The target was the ribosomal silencing factor RsfS from Gammaproteobacteria.

Target sequence (residues cited without a prefix): MAISADTTLLELASTALDDGKAKDMVTLDVRALTTVTDHMLICSGTSQRHVKSLAENLVKTCKDAGYQPSGIEGLDEGEWVLVDLGGVVAHVMQPQARAFYQLEKLWSMGPSSMDDSQADDAEIQE

Starting antibody Fv (H: for heavy, L: for light, each chain numbered sequentially): VH: QVQLQQSGPRLVRPSQTLSLTCAISGDSVSTELEQWSWIRQSPSRGLEWLGRTFYNKEWINDYAVSVKSRITVNPDTSRNQFTLQLNSVTPEDTALYYCARGIVKTNAFDIWGQGTLVTVSS VL: QSALTQPASVSGSPGQSITISCTGTSSDFRASGEFSWYQQHPDKAPKVLLYEVSKRASGVSSRFSGSKSGNTASLTISGLQAEDQADYHCSSYYMYLGLVFGGGTKLTVL

Here is the predicted structure of the unmutated complex.
Amino acid sequence: MAISADTTLLELASTALDDGKAKDMVTLDVRALTTVTDHMLICSGTSQRHVKSLAENLVKTCKDAGYQPSGIEGLDEGEWVLVDLGGVVAHVMQPQARAFYQLEKLWSMGPSSMDDSQADDAEIQE
Amino acid sequence: QVQLQQSGPRLVRPSQTLSLTCAISGDSVSTELEQWSWIRQSPSRGLEWLGRTFYNKEWINDYAVSVKSRITVNPDTSRNQFTLQLNSVTPEDTALYYCARGIVKTNAFDIWGQGTLVTVSS
Amino acid sequence: QSALTQPASVSGSPGQSITISCTGTSSDFRASGEFSWYQQHPDKAPKVLLYEVSKRASGVSSRFSGSKSGNTASLTISGLQAEDQADYHCSSYYMYLGLVFGGGTKLTVL
């Protein structure tokens, strides 16, 4: 366990979701649009069971690494599960829910009054 | 002075669409960093945020989960206004409806319309 | 029932200080600086008093102050005056729910 040495919370969460075979993962910097968190991870699971498994494994991995999740929403339904890790919020969604809620459109960083740190993060969105 | 002026019908039948308009003076609906929200108030539920529209690279809509399947909030830049459409209303949608201007990042509303009491009744 | 809980009523006498609480049940509440207080007199629209937890809106008296720690936010009104008699609402942004208002607190000045 070397979270503070070489792993940020964002990298830990991304790796946990990738290890669980999350699909179409996108990372967004949301600091210009909200104060609740710094980054969002949005990804898809192929079924209700896969979505729940991804979220549960993410929670376990973060707890084991010393990051206590602040909350979980939507786990029982398994359509859209929000895992709040503080500086990172993960959205694990079935594809139909992801298309319906369009979180990527909502949380994309605007260009005109923002800091000029968007170049590499913008590529992650697509 | 920024002002919001509401208009729309006060009586709507169940299953119909509630439509309200909020005209903006002294500001622009397309101003970046500003959001345009609809908020309603009833004795049973208190203040209830319904949704917003704002400009960030494109027009963005953000709706309360409780009404997302029924609501649309649209900007109209040519008339400098924004609208609420709430489909399939029931008597539980009876409320005093406000439009409000806020700041996107703080979600604080510093300018409110006068309020429109909408009754949903057969 | 709201994700934000406020007492239904609070009372105080002129000149006293009173505190109105707003308690959040989710992690979004702890982390959020998107937290505001509104004052509402009868038959009027709400008026923002504080935003970003403790920043006073333009024209709001320094008698109004706010704080937020853990699961509880507080609005404190010092030097209570008759015109402070009103309803007070808190609000916070929740990523899963959207913006949420508390149920409101009626302040009675005795």

All structures and effects came from comparing computer-predicted interfaces, and none was measured.

The first variant was H:I60→W, in CDR-H2, where the isoleucine lay against K105 and L106 of a target helix. In this variant, the predicted interaction with the target was weakened, so the starting design remained the reference. The complex could not be modelled reliably, which left no new contacts to inspect. An indole may simply have been too bulky beside that helix.

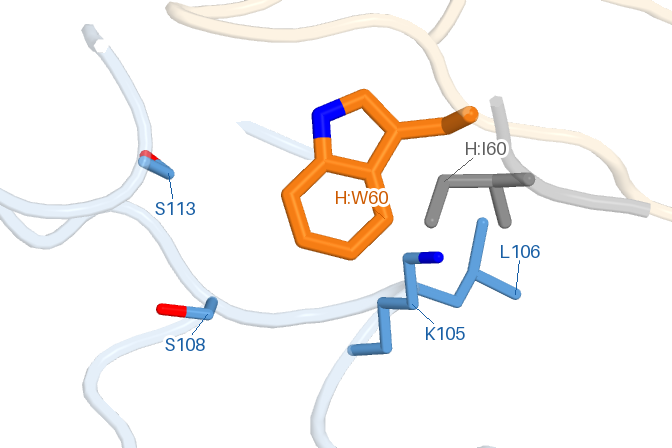
H:I60→W, with the old side chain in gray, the new one in orange, and target K105, L106, S108 and S113 in blue. In every panel, a dashed line is a polar contact in that particular model; only those that persist from model to model count as bonds in the text.

H:K105→F replaced a CDR-H3 lysine that hydrogen-bonded to the backbone of R31 and rested on T34 and T35. The prediction was that this variant should bind less tightly than the reference, and it was dropped. Its placement on the target was uncertain, but a phenyl ring has no donor to offer a backbone carbonyl, which was a plausible cost.

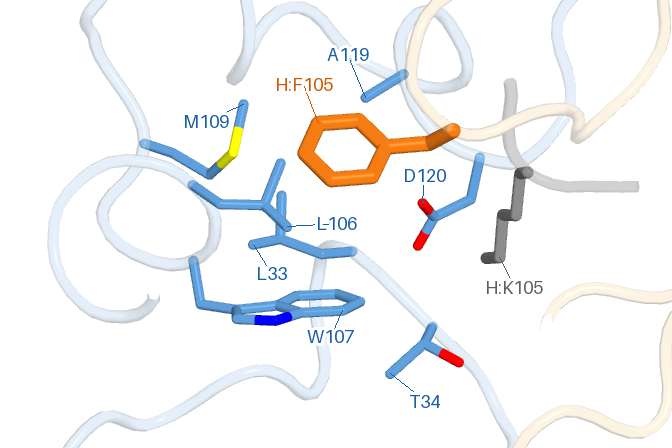
H:K105→F, with target residues including L33, T34, L106 and W107.

H:I60→M + L:M95→F changed both the isoleucine on K105 and L106 and a CDR-L3 methionine nestled among V36, T37, M40 and V89. For this variant, binding was expected to be far stronger than the reference's, and it became the new reference.

L:F95 kept the methionine's partners and also reached L82 and W107, while H:M60 touched only K105. The Fv moved, bringing H:V104 onto L33, L:S32 onto V36 and the L:R30 backbone into a hydrogen bond with E73. Target D84 lost its hydrogen bond to L:S27 but was also relieved of the nearby like charge of L:D28. The ring probably filled the hydrophobic patch better, although the gain could not be assigned to either substitution alone.

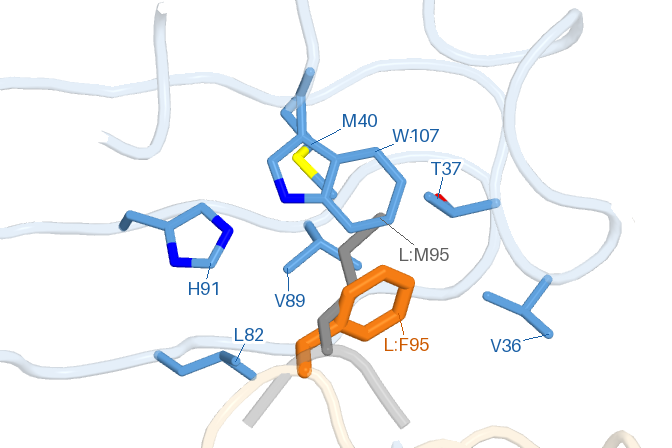
L:M95→F amid target V36, T37, M40, L82, V89, H91 and W107.

H:F54→I + H:K105→T altered the CDR-H2 phenylalanine that lay on L106, together with the lysine that bonded to the R31 backbone and now ran along L33, T34 and T35. The computed call was far worse, and neither substitution was kept. No dependable binding mode emerged. The shorter, β-branched side chains may have fallen short of their partners, but their separate costs were unknown.

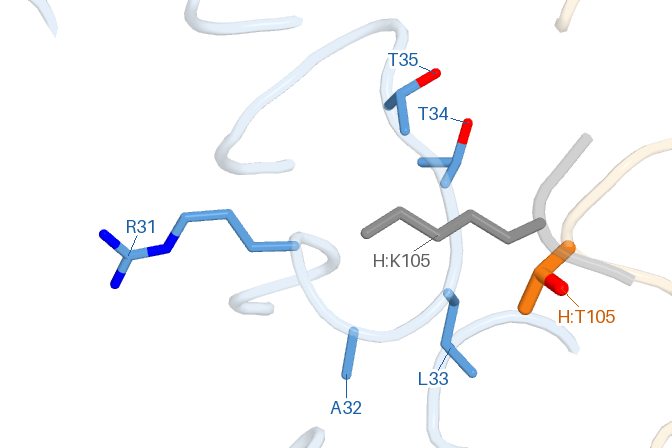
H:K105→T beside target R31, A32, L33, T34 and T35.

L:Y96→P replaced a CDR-L3 tyrosine that contacted E73, W80 and L82 and hydrogen-bonded to the W80 backbone. Against the reference, this variant lost heavily on predicted affinity and was set aside. The Fv could not be placed with confidence. Proline has little reach, lacks an amide hydrogen and restricts the backbone, so it could have both removed contacts and distorted the loop carrying L:F95.

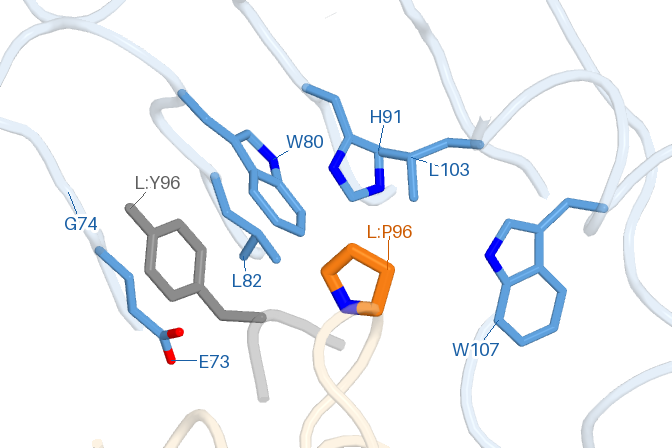
L:Y96→P superimposed on the earlier design's pose, with target residues including E73, W80 and L82.

H:K57→S shortened a CDR-H2 lysine that only grazed M109 and G110. In this variant, the modelled interaction was essentially preserved, and the reference stood. The serine settled against G110 and hydrogen-bonded to S112. That these contacts brought no clear benefit suggested that this position contributed little.

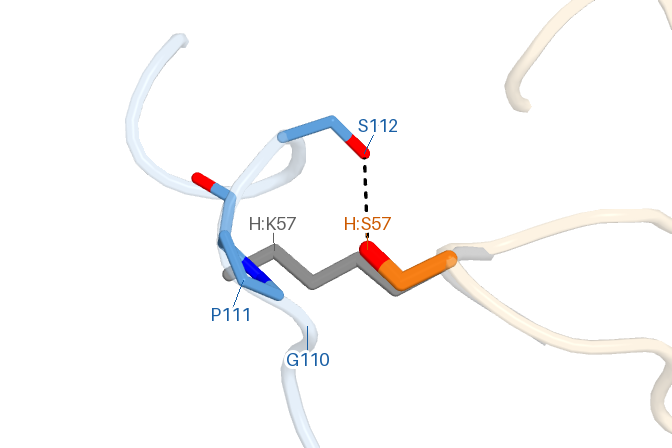
H:K57→S near target G110, P111 and S112, with the old binder overlaid on the new pose.

H:M60→V put a compact, branched side chain where methionine had leaned on K105. By prediction, this variant should bind more tightly than the reference, and it took over that role. Valine contacted L106 instead of K105. A short aliphatic group against a leucine probably made a neater fit than flexible methionine or the bulky tryptophan tried earlier.

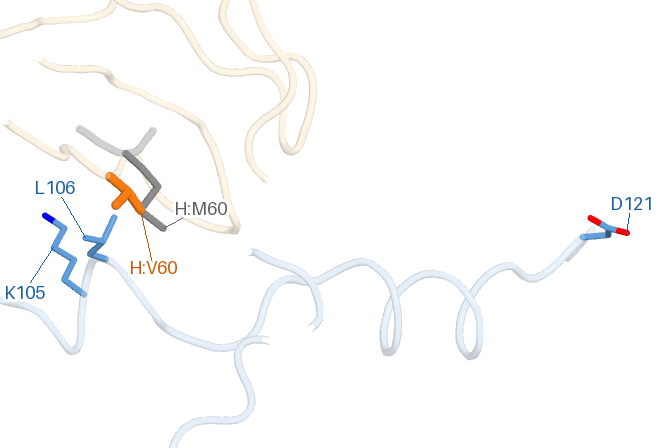
H:M60→V with target K105, L106 and D121.

H:L33→D introduced a charge in CDR-H1, where the leucine brushed target A32 and L33. For this variant, binding was expected to be weaker than the reference's, so leucine stayed. The aspartate found no lasting partner on the target. A carboxylate may have been poorly suited to those nonpolar neighbours, though such faint contacts hardly explained the result.

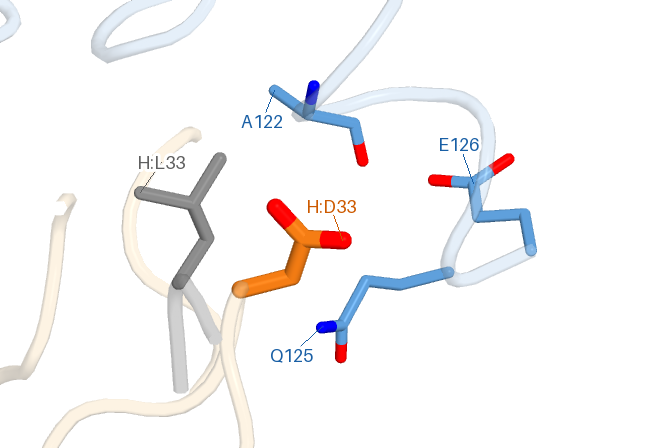
H:L33→D with target A122, Q125 and E126, the old binder superimposed on the new pose.

L:Y93→V removed the CDR-L3 aromatic ring that sat against W107. The call from the prediction was far worse, and the tyrosine was retained. Valine made no persistent contact, the Fv shifted, and the hydrogen bond between the L:R30 backbone and E73 disappeared. The ring's contact with W107 therefore seemed to help set the orientation of the light chain.

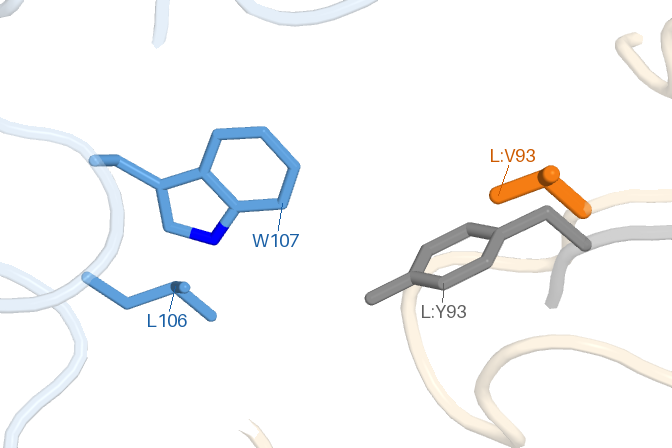
L:Y93→V beside target L106 and W107.

L:D28→Y exchanged a CDR-L1 aspartate that had only glancing contact with E73. Against the reference, the variant lost on computed affinity and was not carried forward. The tyrosine did not engage the target steadily, but its neighbours rearranged. L:R30 gave up its backbone bond to E73 for a salt bridge with D84 and a hydrogen bond to the V36 backbone, while L:S32 and L:E34 both came off V36. The cost was probably indirect, arising from how the loop sat.

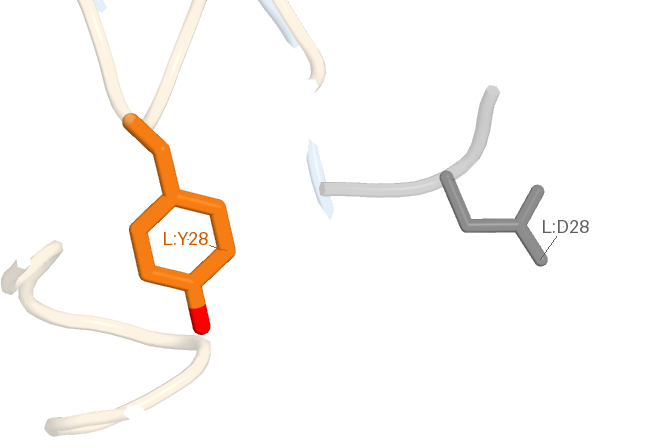
L:D28→Y, with the old binder overlaid on the new pose and no target residue near enough to draw.

H:K57→G removed the side chain of a lysine that, in the current reference, rested on P111. In this variant, the predicted interaction was about preserved, and the reference was unchanged. Glycine skimmed G110, P111 and S113, and neighbouring H:N56 gained a main-chain hydrogen bond with the G110 backbone. With lysine, serine and glycine faring alike, the side chain here appeared to matter little.

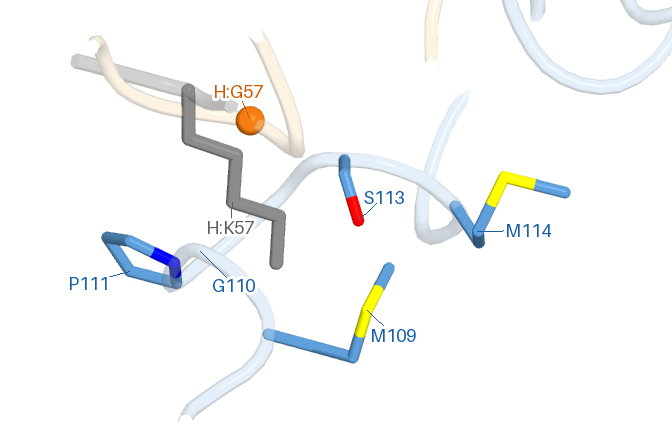
H:K57→G alongside target M109, G110, P111, S113 and M114.

L:F95→V trimmed the ring that contacted V36, T37, M40, L82, V89 and W107. The modelling indicated that this variant should bind less tightly than the reference, and phenylalanine stayed. Valine held on to V36, M40 and L82 but no longer reached the rest. CDR-L1 rearranged as well: L:R30 left E73 for a salt bridge with D84 and a bond to the G86 backbone, and L:S32 and L:E34 lost V36. Valine was most likely too small to fill the patch.

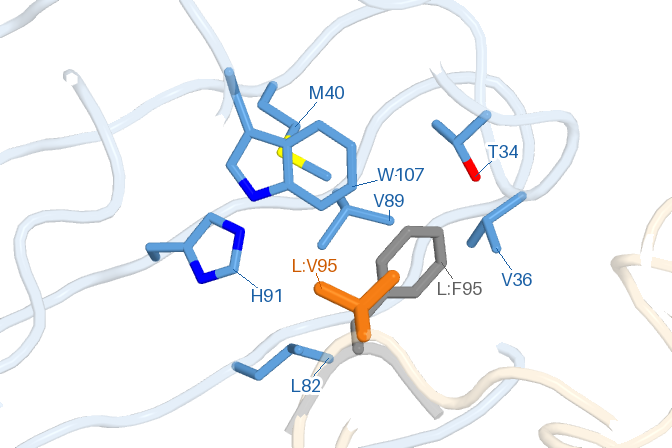
L:F95→V with target residues including V36, M40, L82, V89 and W107.

L:F95→Y added a hydroxyl to that same ring, in its largely nonpolar surroundings. Here binding was expected to be far weaker than the reference's, and the variant was discarded. Tyrosine still touched V36, M40, L82 and V89 but lost T37 and W107. Burying a hydroxyl without a hydrogen-bond partner is costly, and this, perhaps with some crowding, could explain why tyrosine fared worse than the smaller valine.

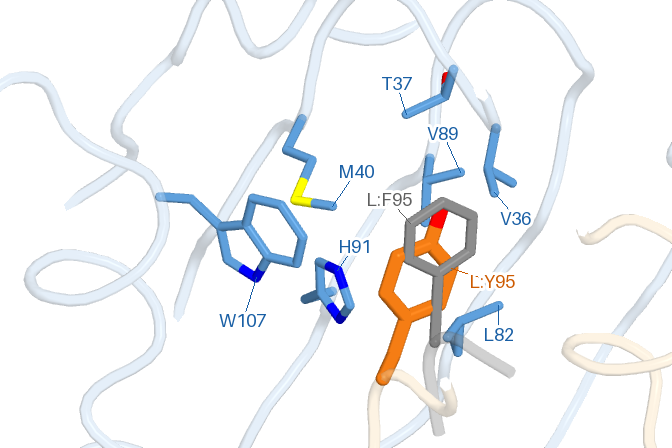
L:F95→Y among target V36, T37, M40, L82, V89, H91 and W107.

H:V104→W + L:R30→N changed the CDR-H3 valine lying on L33 and the CDR-L1 arginine that bonded to the S70 backbone and, through its own backbone, to E73. The predicted call was far worse, so the reference held. The Fv shifted, and neither new residue kept a stable contact. The indole may not have fitted against L33, and asparagine may have lacked arginine's reach, but the pair did not separate these possibilities.

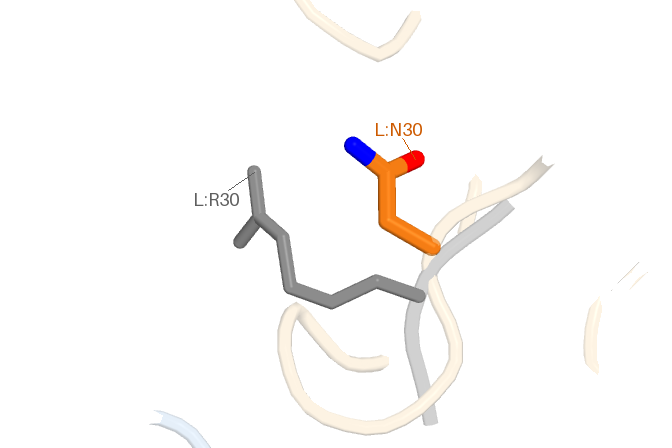
L:R30→N, with the old binder superimposed on the new pose and no target residue within drawing range.

L:E34→D took one methylene out of a CDR-L1 glutamate that by then touched only V36. Against the reference, this variant won on predicted affinity and replaced it. The aspartate kept V36 and also lay against T35, forming a hydrogen bond with it. L:F95 picked up T34, while the L:R30 backbone bond to E73 was lost. Since the charge was unchanged, the benefit probably came from geometry, with the shorter side chain better placed for the threonine.

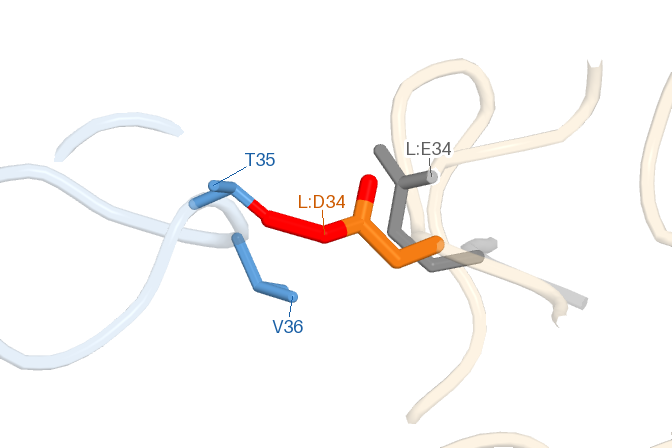
L:E34→D next to target T35 and V36.

L:F35→L altered the adjacent CDR-L1 residue, which had no consistent contact with the target. In this variant, the computed interaction was roughly preserved, and the substitution was not adopted. Leucine likewise stayed off the target. The L:D34 side-chain hydrogen bond to T35 gave way to bonds from the backbones of L:G33 and L:D34, apparently an even trade.

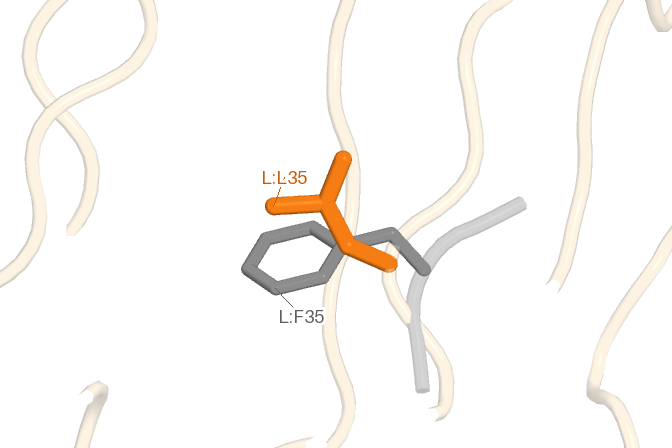
L:F35→L, with no target residue close enough to be shown.

L:Y96→R put a positive charge in place of the tyrosine that lay on E73, W80 and L82 and bonded to the W80 backbone. The prediction was that this variant should bind more tightly than the reference, and it was carried forward. Arginine preserved all those contacts and added a salt bridge with E73. The pose adjusted, so that H:E58 met P111 and L:R30 touched G71 and bonded to the S70 backbone, while L:F95 drew away from T34, T37 and V89. Unlike proline, arginine was presumably long enough to cover the same surface, and it also complemented the target's acid.

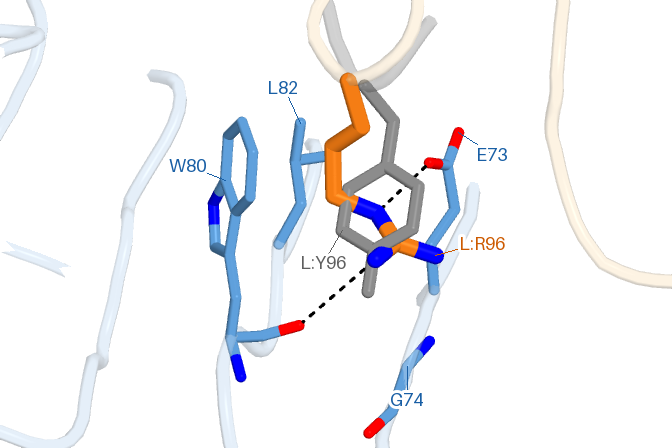
L:Y96→R with target E73, G74, W80 and L82.

The best design overall was thus H:I60→V + L:E34→D + L:M95→F + L:Y96→R. It was predicted to bind far better than the start, and its interface was modelled with confidence.

Its sequence was: VH: QVQLQQSGPRLVRPSQTLSLTCAISGDSVSTELEQWSWIRQSPSRGLEWLGRTFYNKEWVNDYAVSVKSRITVNPDTSRNQFTLQLNSVTPEDTALYYCARGIVKTNAFDIWGQGTLVTVSS VL: QSALTQPASVSGSPGQSITISCTGTSSDFRASGDFSWYQQHPDKAPKVLLYEVSKRASGVSSRFSGSKSGNTASLTISGLQAEDQADYHCSSYYFRLGLVFGGGTKLTVL

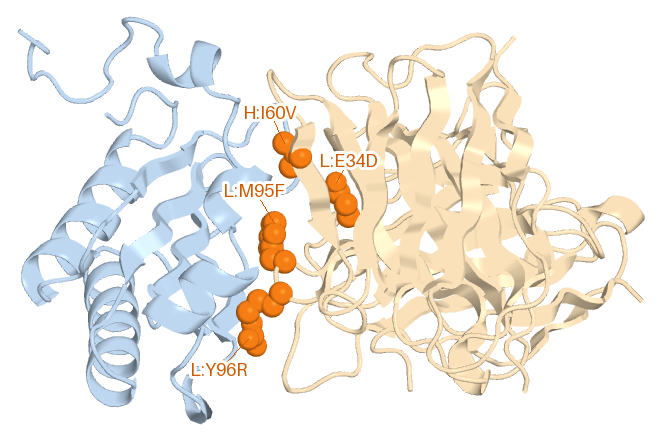
The whole final complex, with the target in pale blue, the binder in pale orange and the side chains that differ from the start as orange spheres.

The predictions favored a binder whose CDR-L3 covered the hydrophobic surface formed by V36, M40, L82 and W107. That meant a large, wholly nonpolar ring at L:95, where phenylalanine outranked both valine and tyrosine, and an aromatic side chain at L:93 to meet W107. At L:96, they preferred a long, positively charged residue that could lie along W80 and pair with E73.

On the target loop from R31 to V36, they favored well-placed hydrogen bonds: a short acid at L:34 for T35, and lysine at H:105 for the R31 backbone, with H:V104 alongside on L33. At L106, a compact aliphatic residue at H:60 suited the helix, next to H:F54, although valine was never compared directly with the original isoleucine. H:57 and L:35 tolerated the substitutions tried.

The changes to avoid, by these predictions, were a hydroxyl or a small side chain at L:95, loss of the ring at L:93, proline at L:96, aromatic bulk at H:60 or H:105, and an acid at H:33. Tyrosine at L:28 was also disfavored despite its marginal position. CDR-L1 generally did better lying against V36, with L:R30 on the strand around S70 and E73, and a salt bridge to D84 did not make up the difference in either variant that formed one.